The target is an EthD domain-containing protein from Mycenaceae, a family of fungi; the sequence shown may be one domain of it.

Target sequence: MASTTIRTDRVRLALLLNRKTGTTVEEFRRYWAEVHGPLIASIEIVKKNLLKYEQAYPNAELQAALKAGGANVPDLDWDGMAILEAESYAKIVETMQNEEFKNLGMADVDKFVSEMRLIPLDLLTVVDK

The binder is a nanobody, numbered, like the target, sequentially along its chain.

Starting binder sequence: QVQLVESGGGLVQAGGSLRLSCTASGRTSGIILVAWFRQAPGKERDRVSAILTSSGSAWYHDSVKGRFTISRDNAKNTVYLQMNSLKPEDTAVYYCAALAVTRGSRPGYIEYWGQGTQVTVSS

This is the structural model for those sequences.
Amino acid sequence: MASTTIRTDRVRLALLLNRKTGTTVEEFRRYWAEVHGPLIASIEIVKKNLLKYEQAYPNAELQAALKAGGANVPDLDWDGMAILEAESYAKIVETMQNEEFKNLGMADVDKFVSEMRLIPLDLLTVVDK
Amino acid sequence: QVQLVESGGGLVQAGGSLRLSCTASGRTSGIILVAWFRQAPGKERDRVSAILTSSGSAWYHDSVKGRFTISRDNAKNTVYLQMNSLKPEDTAVYYCAALAVTRGSRPGYIEYWGQGTQVTVSS
């Protein structure tokens, strides 16, 4: 059954990431997944407040296949998307303002990211299997 | 495998200073973060400070901020905790911990812990 009610029990924040100038997509993805990810997971406020922290990567093969099939697939102006999920936006804000998160997590972002854009999202679940 | 050895603990009067060292050996290239924890008798282990091995960016618990300084010497695989203006409430066993990442077919992370070094601050 389709819902017309915005969820009050889950929120998501999307972060669009651009890699540092002069680095390859492979270097960016490797550092993000293998170094930055574990660092973020180790931070206490992240363990306390976040239900999910996910790293989403553009799929170049699938983008090309869809475009070849006639789909409108735009060129992306970003290299990665981080997806944070929590029970409330207040918990996301608390996480982002936390001193440990800023001094360790955000400080590490400077190692591999040139630009980060925040996209807060409301969710309405239309299909829920 | 990584081994961590703490040193520099001891007995000191209130207002005094100590410098703790944490030296890592073994497969140290995967270490991305080193942290100091402390545990007083009957209390839980608390995080005191941490430092990123790449950038040197550091974090301090409010109870030690301005008194303690964490630093690193990557050439020696050693992290230091300079503890100034010590108070009796700083008395605890101090532990070094390292977050190490693994690469290749089994990516993940492992936490390594030292054996601890006693710090006692007398009034």

The structures and binding effects described here are all computed estimates, and only experiments could confirm them.

The site is mostly helical. Target V35, P38, L39 and L104 offer a nonpolar surface, ringed by acidic E34, E44, E99, E100 and D108 and by basic K47 and K111. In the starting model, binder I32 and L33 (CDR1) sit on the nonpolar part, W59 (CDR2) lies against E99, E100 and L104, and R103 (CDR3) forms a salt bridge with E34. This design is the first baseline.

## Trial 1: L33F/L99D

Two leucines change. L33 (CDR1) packs against target L39 and L104, while L99 (CDR3) only grazes P38, L39 and S42. The mutant scores far below the baseline, which stays. The model finds no reliable placement for either new side chain. One likely factor is the charge that D99 brings towards nonpolar P38 and L39, though the swaps are not separated.

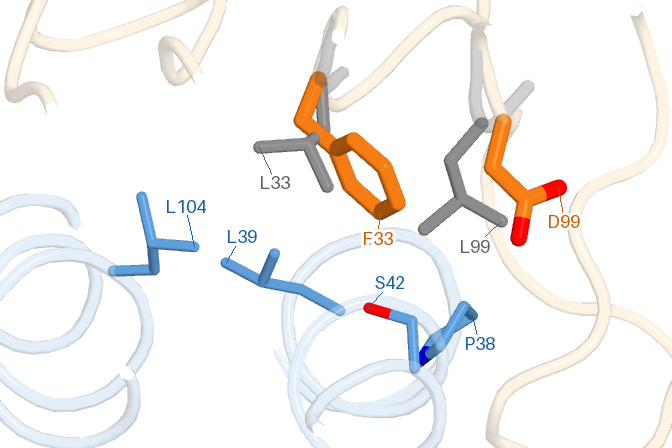
L33F/L99D laid onto the earlier pose, with the old side chains gray, the new ones orange and target P38, L39, S42 and L104 blue. Throughout, dashed lines are the polar contacts of just the one model drawn; the discussion ignores those that don't recur across predictions.

## Trial 2: S55D/V101Y

S55 (CDR2) has no steady target contact; V101 (CDR3) packs against target E34 and P38. With both swaps, the mutant is a better predicted binder and becomes the baseline. D55 now forms a salt bridge with target K111, a natural pairing of opposite charges that probably helps. Y101 keeps the contacts of V101 with a larger, aromatic side chain. Elsewhere, I32 gains P38 but loses L39, L33 loses its packing, and R47 gains a hydrogen bond to S42.

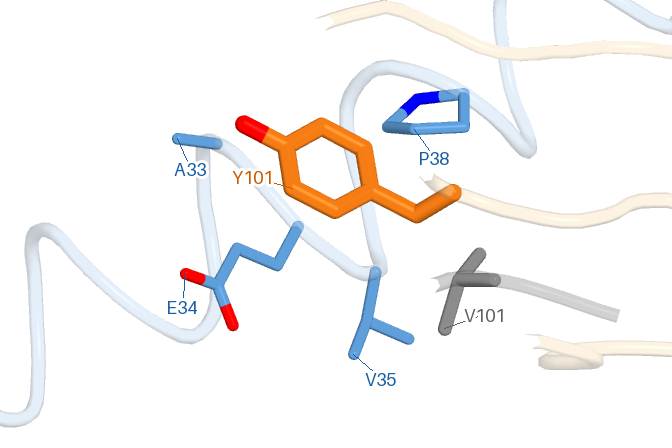
V101Y, with target A33, E34, V35 and P38.

## Trial 3: L52R/R106G

L52 (CDR2) lightly touches target V35, D108 and K111, and R106 (CDR3) touches nothing steadily. Predicted affinity is lower for this mutant, so the baseline stays. R52 does gain a salt bridge with D108, but it also brings its positive charge close to K111, and that repulsion may cancel the benefit. G106 still has no steady contact.

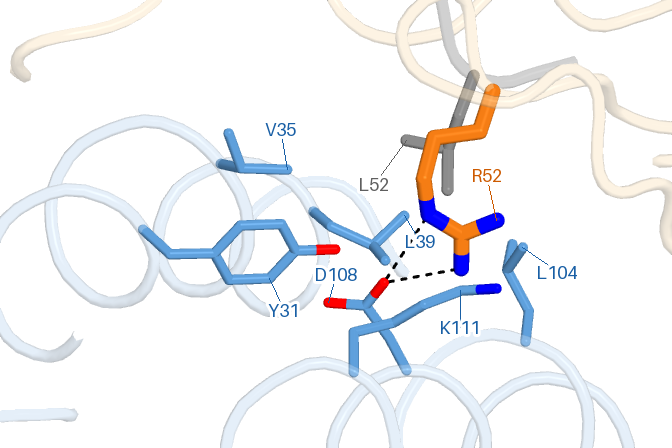
L52R, with target Y31, V35, L39, L104, D108 and K111.

## Trial 4: Y101F/R103S

Both swaps are in CDR3, facing the same acidic residue: Y101 packs on target E34 and P38, and R103 forms a salt bridge with E34. Computed binding goes down sharply, and the baseline is kept. Neither new residue has a dependable modelled position. Serine has no charge to offer E34, which probably contributes; Y101F removes only a hydroxyl, and its share is unknown.

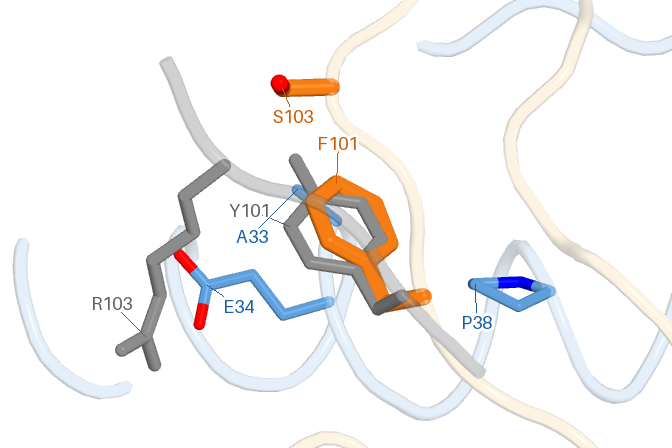
Y101F/R103S, with target A33, E34 and P38.

## Trial 5: W59F/Y101K

W59 (CDR2) packs on target E100, N103 and L104, and Y101 on E34 and P38. The pair of swaps is predicted to weaken binding greatly, and the baseline remains. F59 keeps N103 and L104 but loses E100. K101 forms a salt bridge with E34 yet gives up the packing on P38, so the new charge pair apparently does not make up for the lost aromatic surface.

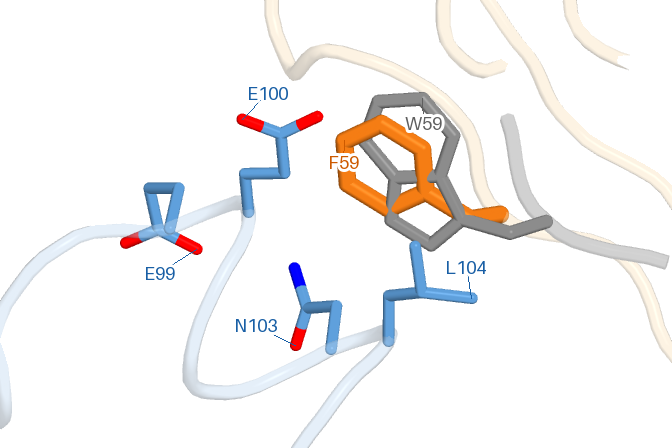
W59F, with target E99, E100, N103 and L104.

## Trial 6: I32Y/L33T

These neighbours in CDR1 both change. I32 packs on target V35 and P38, while L33 just brushes L39. The mutant is a far poorer predicted binder, leaving the baseline in place. No trustworthy pose emerges for Y32 or T33. Both swaps add a polar hydroxyl beside a nonpolar patch, which may be part of the cause.

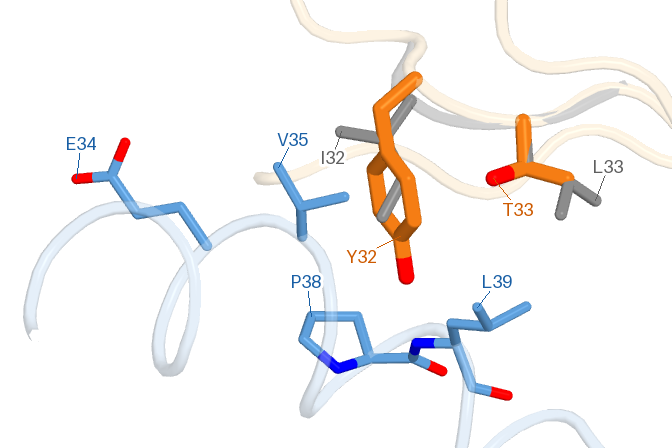
I32Y/L33T laid onto the earlier pose, with target E34, V35, P38 and L39.

## Trial 7: I32E/L33I

The same two positions change again, with I32 on target V35 and P38 and L33 lightly against L39. Predicted affinity is much lower, and the baseline does not move. The model cannot place either residue with confidence. E32 would put a negative charge against nonpolar V35 and P38, with acidic E34 nearby, so it is the likelier problem; L33I keeps a nonpolar side chain of the same size.

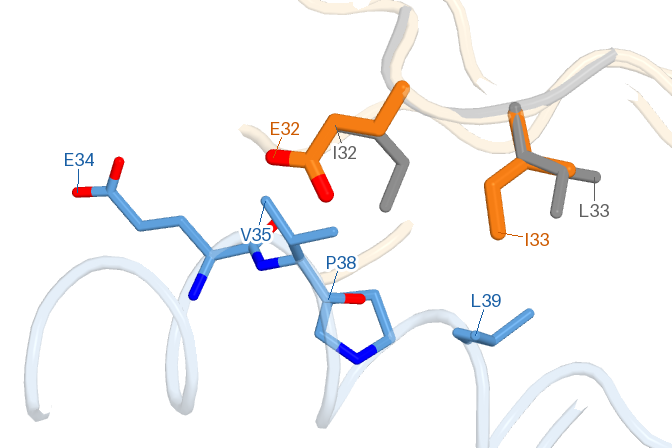
I32E/L33I laid onto the earlier pose, with target E34, V35, P38 and L39.

## Trial 8: I32S/W59H

I32 again covers target V35 and P38, and W59 covers E100, N103 and L104. The mutant scores far below the baseline, which is retained. Where S32 and H59 would sit is unclear. Both are smaller and more polar than the residues they replace, so a loss of nonpolar contact is a reasonable inference.

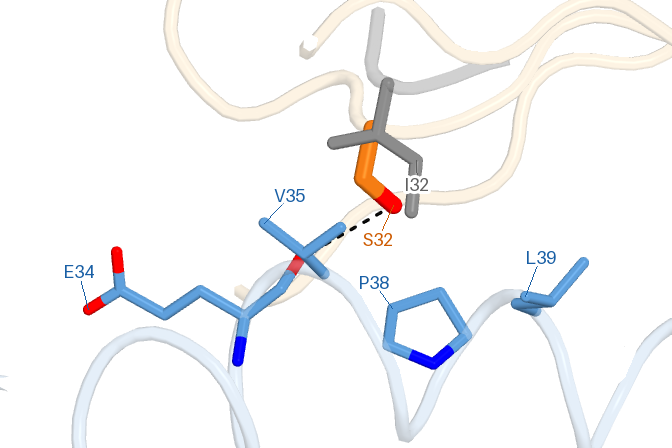
I32S, with target E34, V35, P38 and L39.

## Trial 9: I32R/Y101W

I32 contacts target V35 and P38; Y101 contacts E34 and the same P38. Computed binding drops by a large margin, so the baseline carries on. Neither R32 nor W101 settles into a credible pose. A charged arginine suits the nonpolar V35 and P38 poorly, which may explain much of the loss, but the effect of the larger W101 cannot be separated.

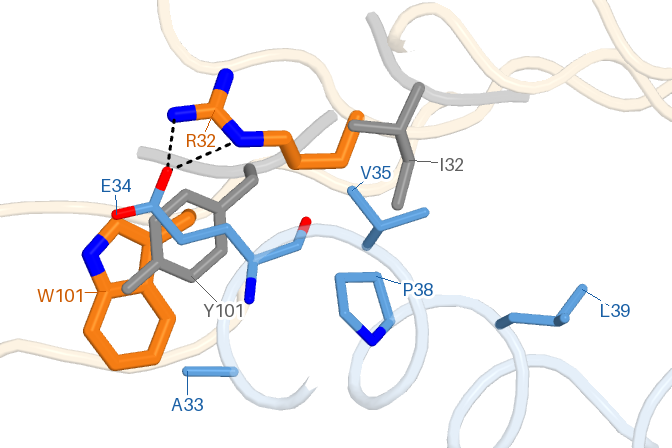
I32R/Y101W, with target A33, E34, V35, P38 and L39.

## Trial 10: Y101M/R103Y

Here Y101, on target E34 and P38, and R103, paired with E34, are both replaced. The swaps are predicted to weaken binding strongly, and the baseline holds. The new side chains have no well-defined positions. Y103 cannot supply the positive charge that R103 offers E34, a probable cost, while M101 gives up the aromatic ring.

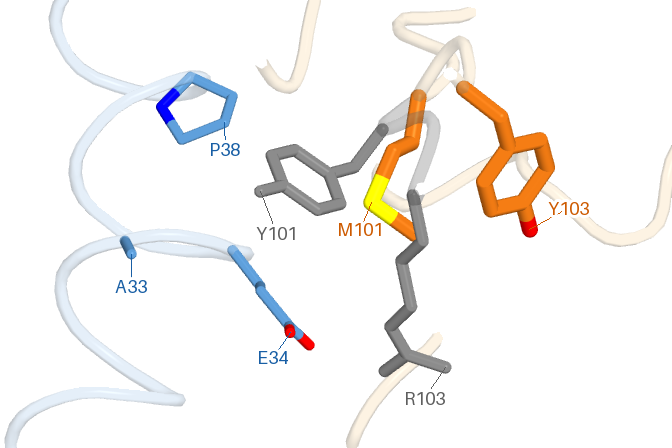
Y101M/R103Y, with target A33, E34 and P38.

## Trial 11: D55E/Y109L

D55 (CDR2) holds a salt bridge with target K111, and Y109 (CDR3) packs on P38 and A41. This mutant is a much poorer predicted binder; the baseline is unchanged. E55 and L109 both lack a reliable pose. E55 keeps the negative charge, so the loss of the aromatic ring at 109 is the more obvious suspect, though not an isolated one.

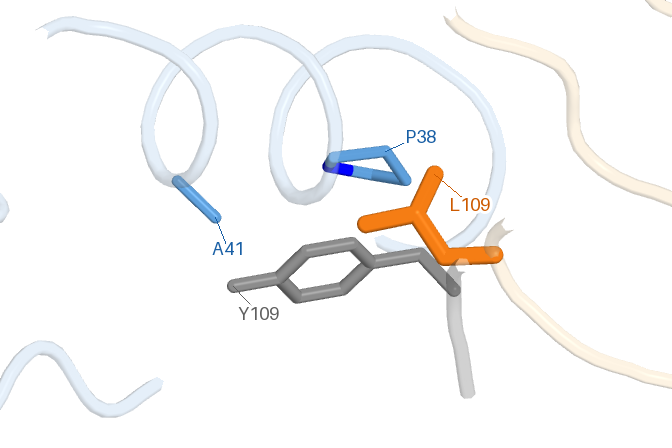
Y109L, with target P38 and A41.

## Trial 12: L52K/L99N

L52 grazes target V35, D108 and K111, and L99 packs on P38 and S42. The mutant falls far below the baseline in score, and the baseline stays. Neither replacement is placed convincingly. K52 would add positive charge near K111, and N99 is more polar than the leucine that meets P38; either could contribute.

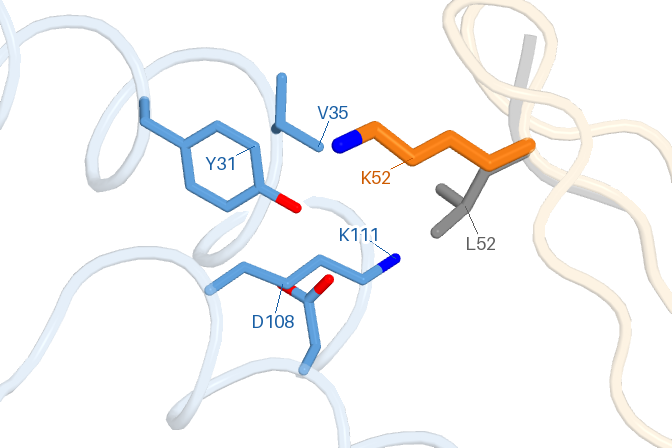
L52K laid onto the earlier pose, with target Y31, V35, D108 and K111.

## Trial 13: W59Y/L99F

One aromatic residue replaces another at 59, where W59 packs on target E100, N103 and L104, and phenylalanine replaces L99, which packs on P38 and S42. Predicted affinity is higher, and the mutant becomes the baseline. Y59 makes a hydrogen bond to E99 and packs on E99, N103 and L104; F99 packs on S42. I32 and L33 also regain L39, and binder R45 pairs with target E44. The new hydrogen bond is a plausible contributor, but the two swaps are not separated.

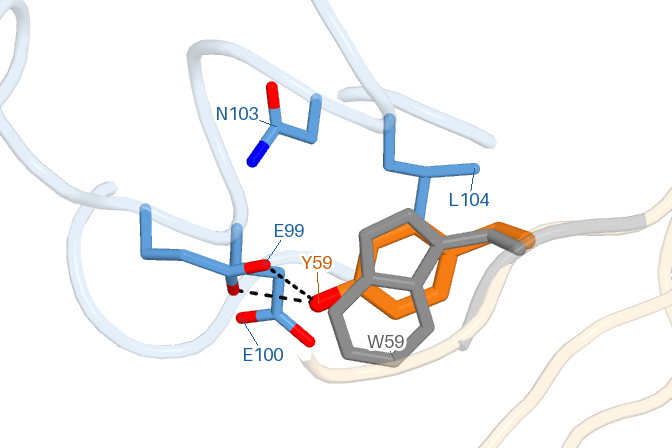
W59Y, with target E99, E100, N103 and L104.

## Trial 14: L33Q/Y59K

L33 packs on target L39, and Y59 has its hydrogen bond to E99 plus packing on E99, N103 and L104. Computed binding goes down by a wide margin, and the baseline is kept. The model gives no firm position for Q33 or K59. Polar glutamine is a poor match for L39, and lysine lacks the ring that covers L104, even with acidic residues nearby.

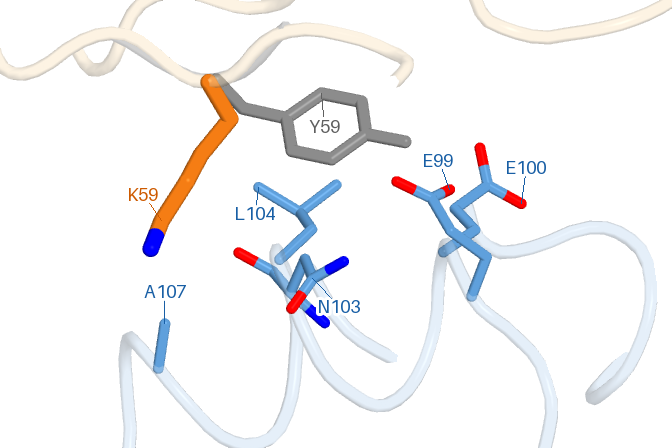
Y59K laid onto the earlier pose, with target E99, E100, N103, L104 and A107.

## Trial 15: Y101P/E111K

Both swaps lie in CDR3. Y101 packs on target E34, and binder E111 forms a salt bridge with target K47. The mutant is predicted to bind far more weakly, so the baseline remains. P101 and K111 have no confident placement. The binder's new K111 would set positive against positive at K47, a likely penalty alongside the loss of the tyrosine ring.

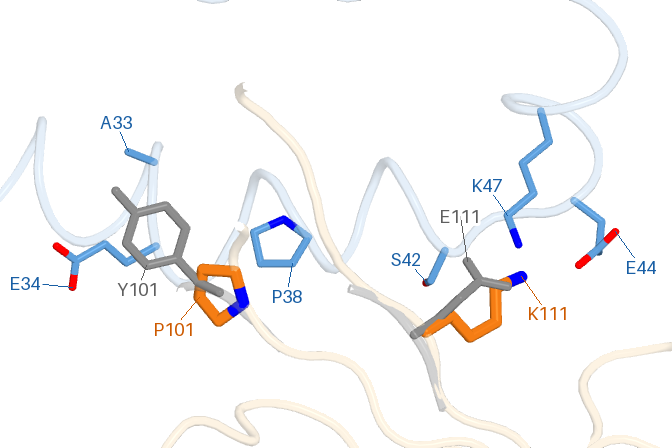
Y101P/E111K laid onto the earlier pose, with target A33, E34, P38, S42, E44 and K47.

## Trial 16: T102V/R106S

Neither T102 nor R106, both in CDR3, has a steady target contact. The mutant scores above the baseline and replaces it. V102 and S106 do not touch the target steadily either, so the contacts leave the gain unexplained. An effect within the binder's own loop is possible, but nothing here shows it.

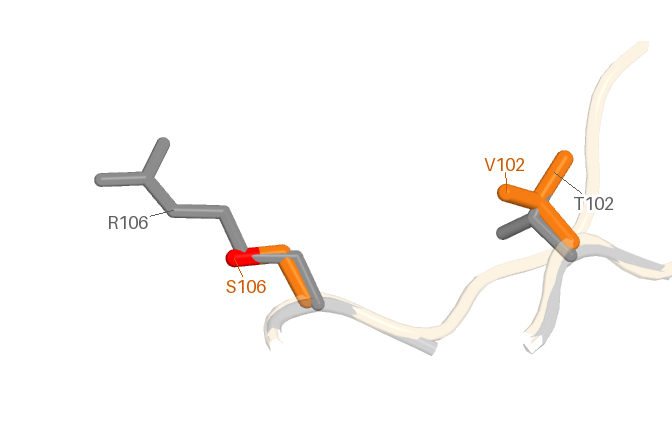
T102V/R106S, with no target residue close enough to be drawn.

## Trial 17: L33F/Y101S

L33 packs on target L39 and Y101 on E34. With both replaced, the mutant is a far poorer predicted binder, and the baseline stays. F33 actually gains ground, packing on P38, L39 and S42, but S101 touches nothing steadily, I32 loses L39 and Y109 loses G37. The small serine leaves E34 without its aromatic partner, which probably matters.

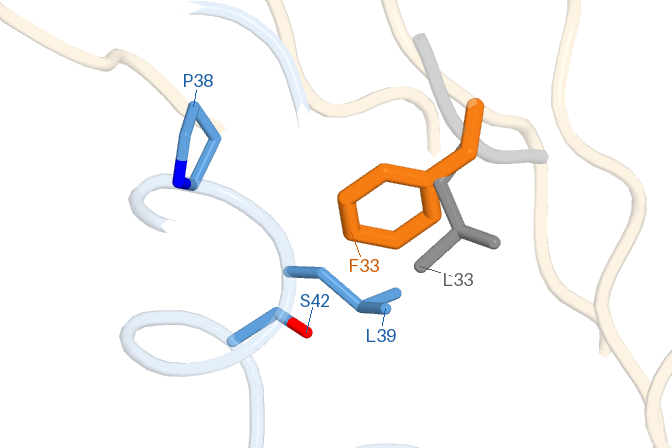
L33F, with target P38, L39 and S42.

## Trial 18: G30D/A58T

G30 (CDR1) and A58 (CDR2) make no steady target contact. The mutant scores about level with the baseline, which is not replaced. D30 and T58 make no steady contact either. Small shifts appear elsewhere: binder F37 packs on E44, R45 comes close to K47 with like charge, and I32 loses L39. None clearly accounts for the result.

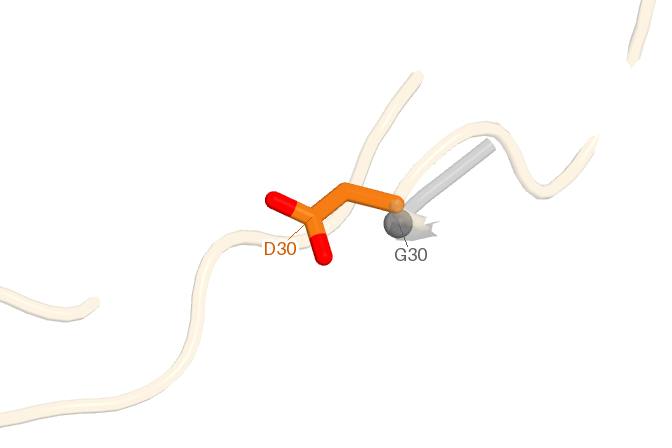
G30D, with no target residue close enough to be drawn.

## Final design

The best design overall is the mutant from Trial 16, which carries S55D/W59Y/L99F/V101Y/T102V/R106S and scores far above the starting binder.

Final binder sequence: QVQLVESGGGLVQAGGSLRLSCTASGRTSGIILVAWFRQAPGKERDRVSAILTSDGSAYYHDSVKGRFTISRDNAKNTVYLQMNSLKPEDTAVYYCAAFAYVRGSSPGYIEYWGQGTQVTVSS

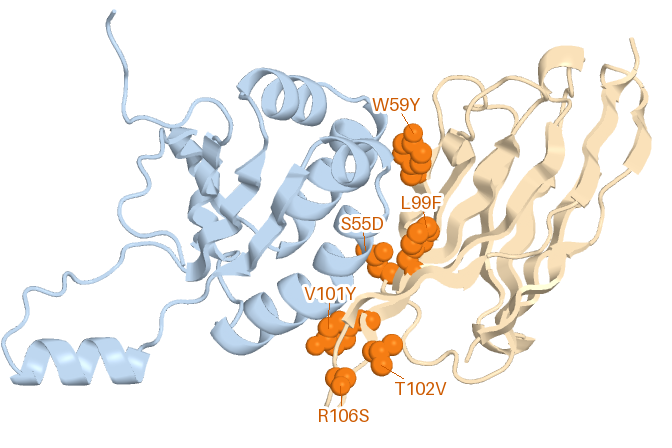
The whole final complex, with the target pale blue, the binder pale orange and the changed side chains as orange spheres.

## What this target wants from a binder

The predictions favor a nonpolar CDR1 against target V35, P38 and L39. Isoleucine at 32 is never replaced without a large predicted loss, whether by tyrosine, serine, glutamate or arginine. Leucine at 33 is likewise the safest choice: even isoleucine and phenylalanine appear only in losing pairs. Because every one of these swaps has a partner, the cost of each alone is unknown.

Around that patch, charges should complement the target. An acid at 55 suits K111, arginine at 103 suits E34, and glutamate at 111 suits K47. Extra positive charge at 52, near K111, looks unwise, and leucine there is the better-supported choice.

Aromatic residues appear to serve the rest. Tyrosine is favored at 59, beside E99 and L104, and at 101, beside E34, where six alternatives all appear in much weaker mutants. Tyrosine at 109 also looks worth keeping, on the evidence of one paired trial. At 99, phenylalanine appears in a gain, whereas aspartate and asparagine appear in losses. Positions 102 and 106 can matter without touching the target, for reasons the contacts do not reveal.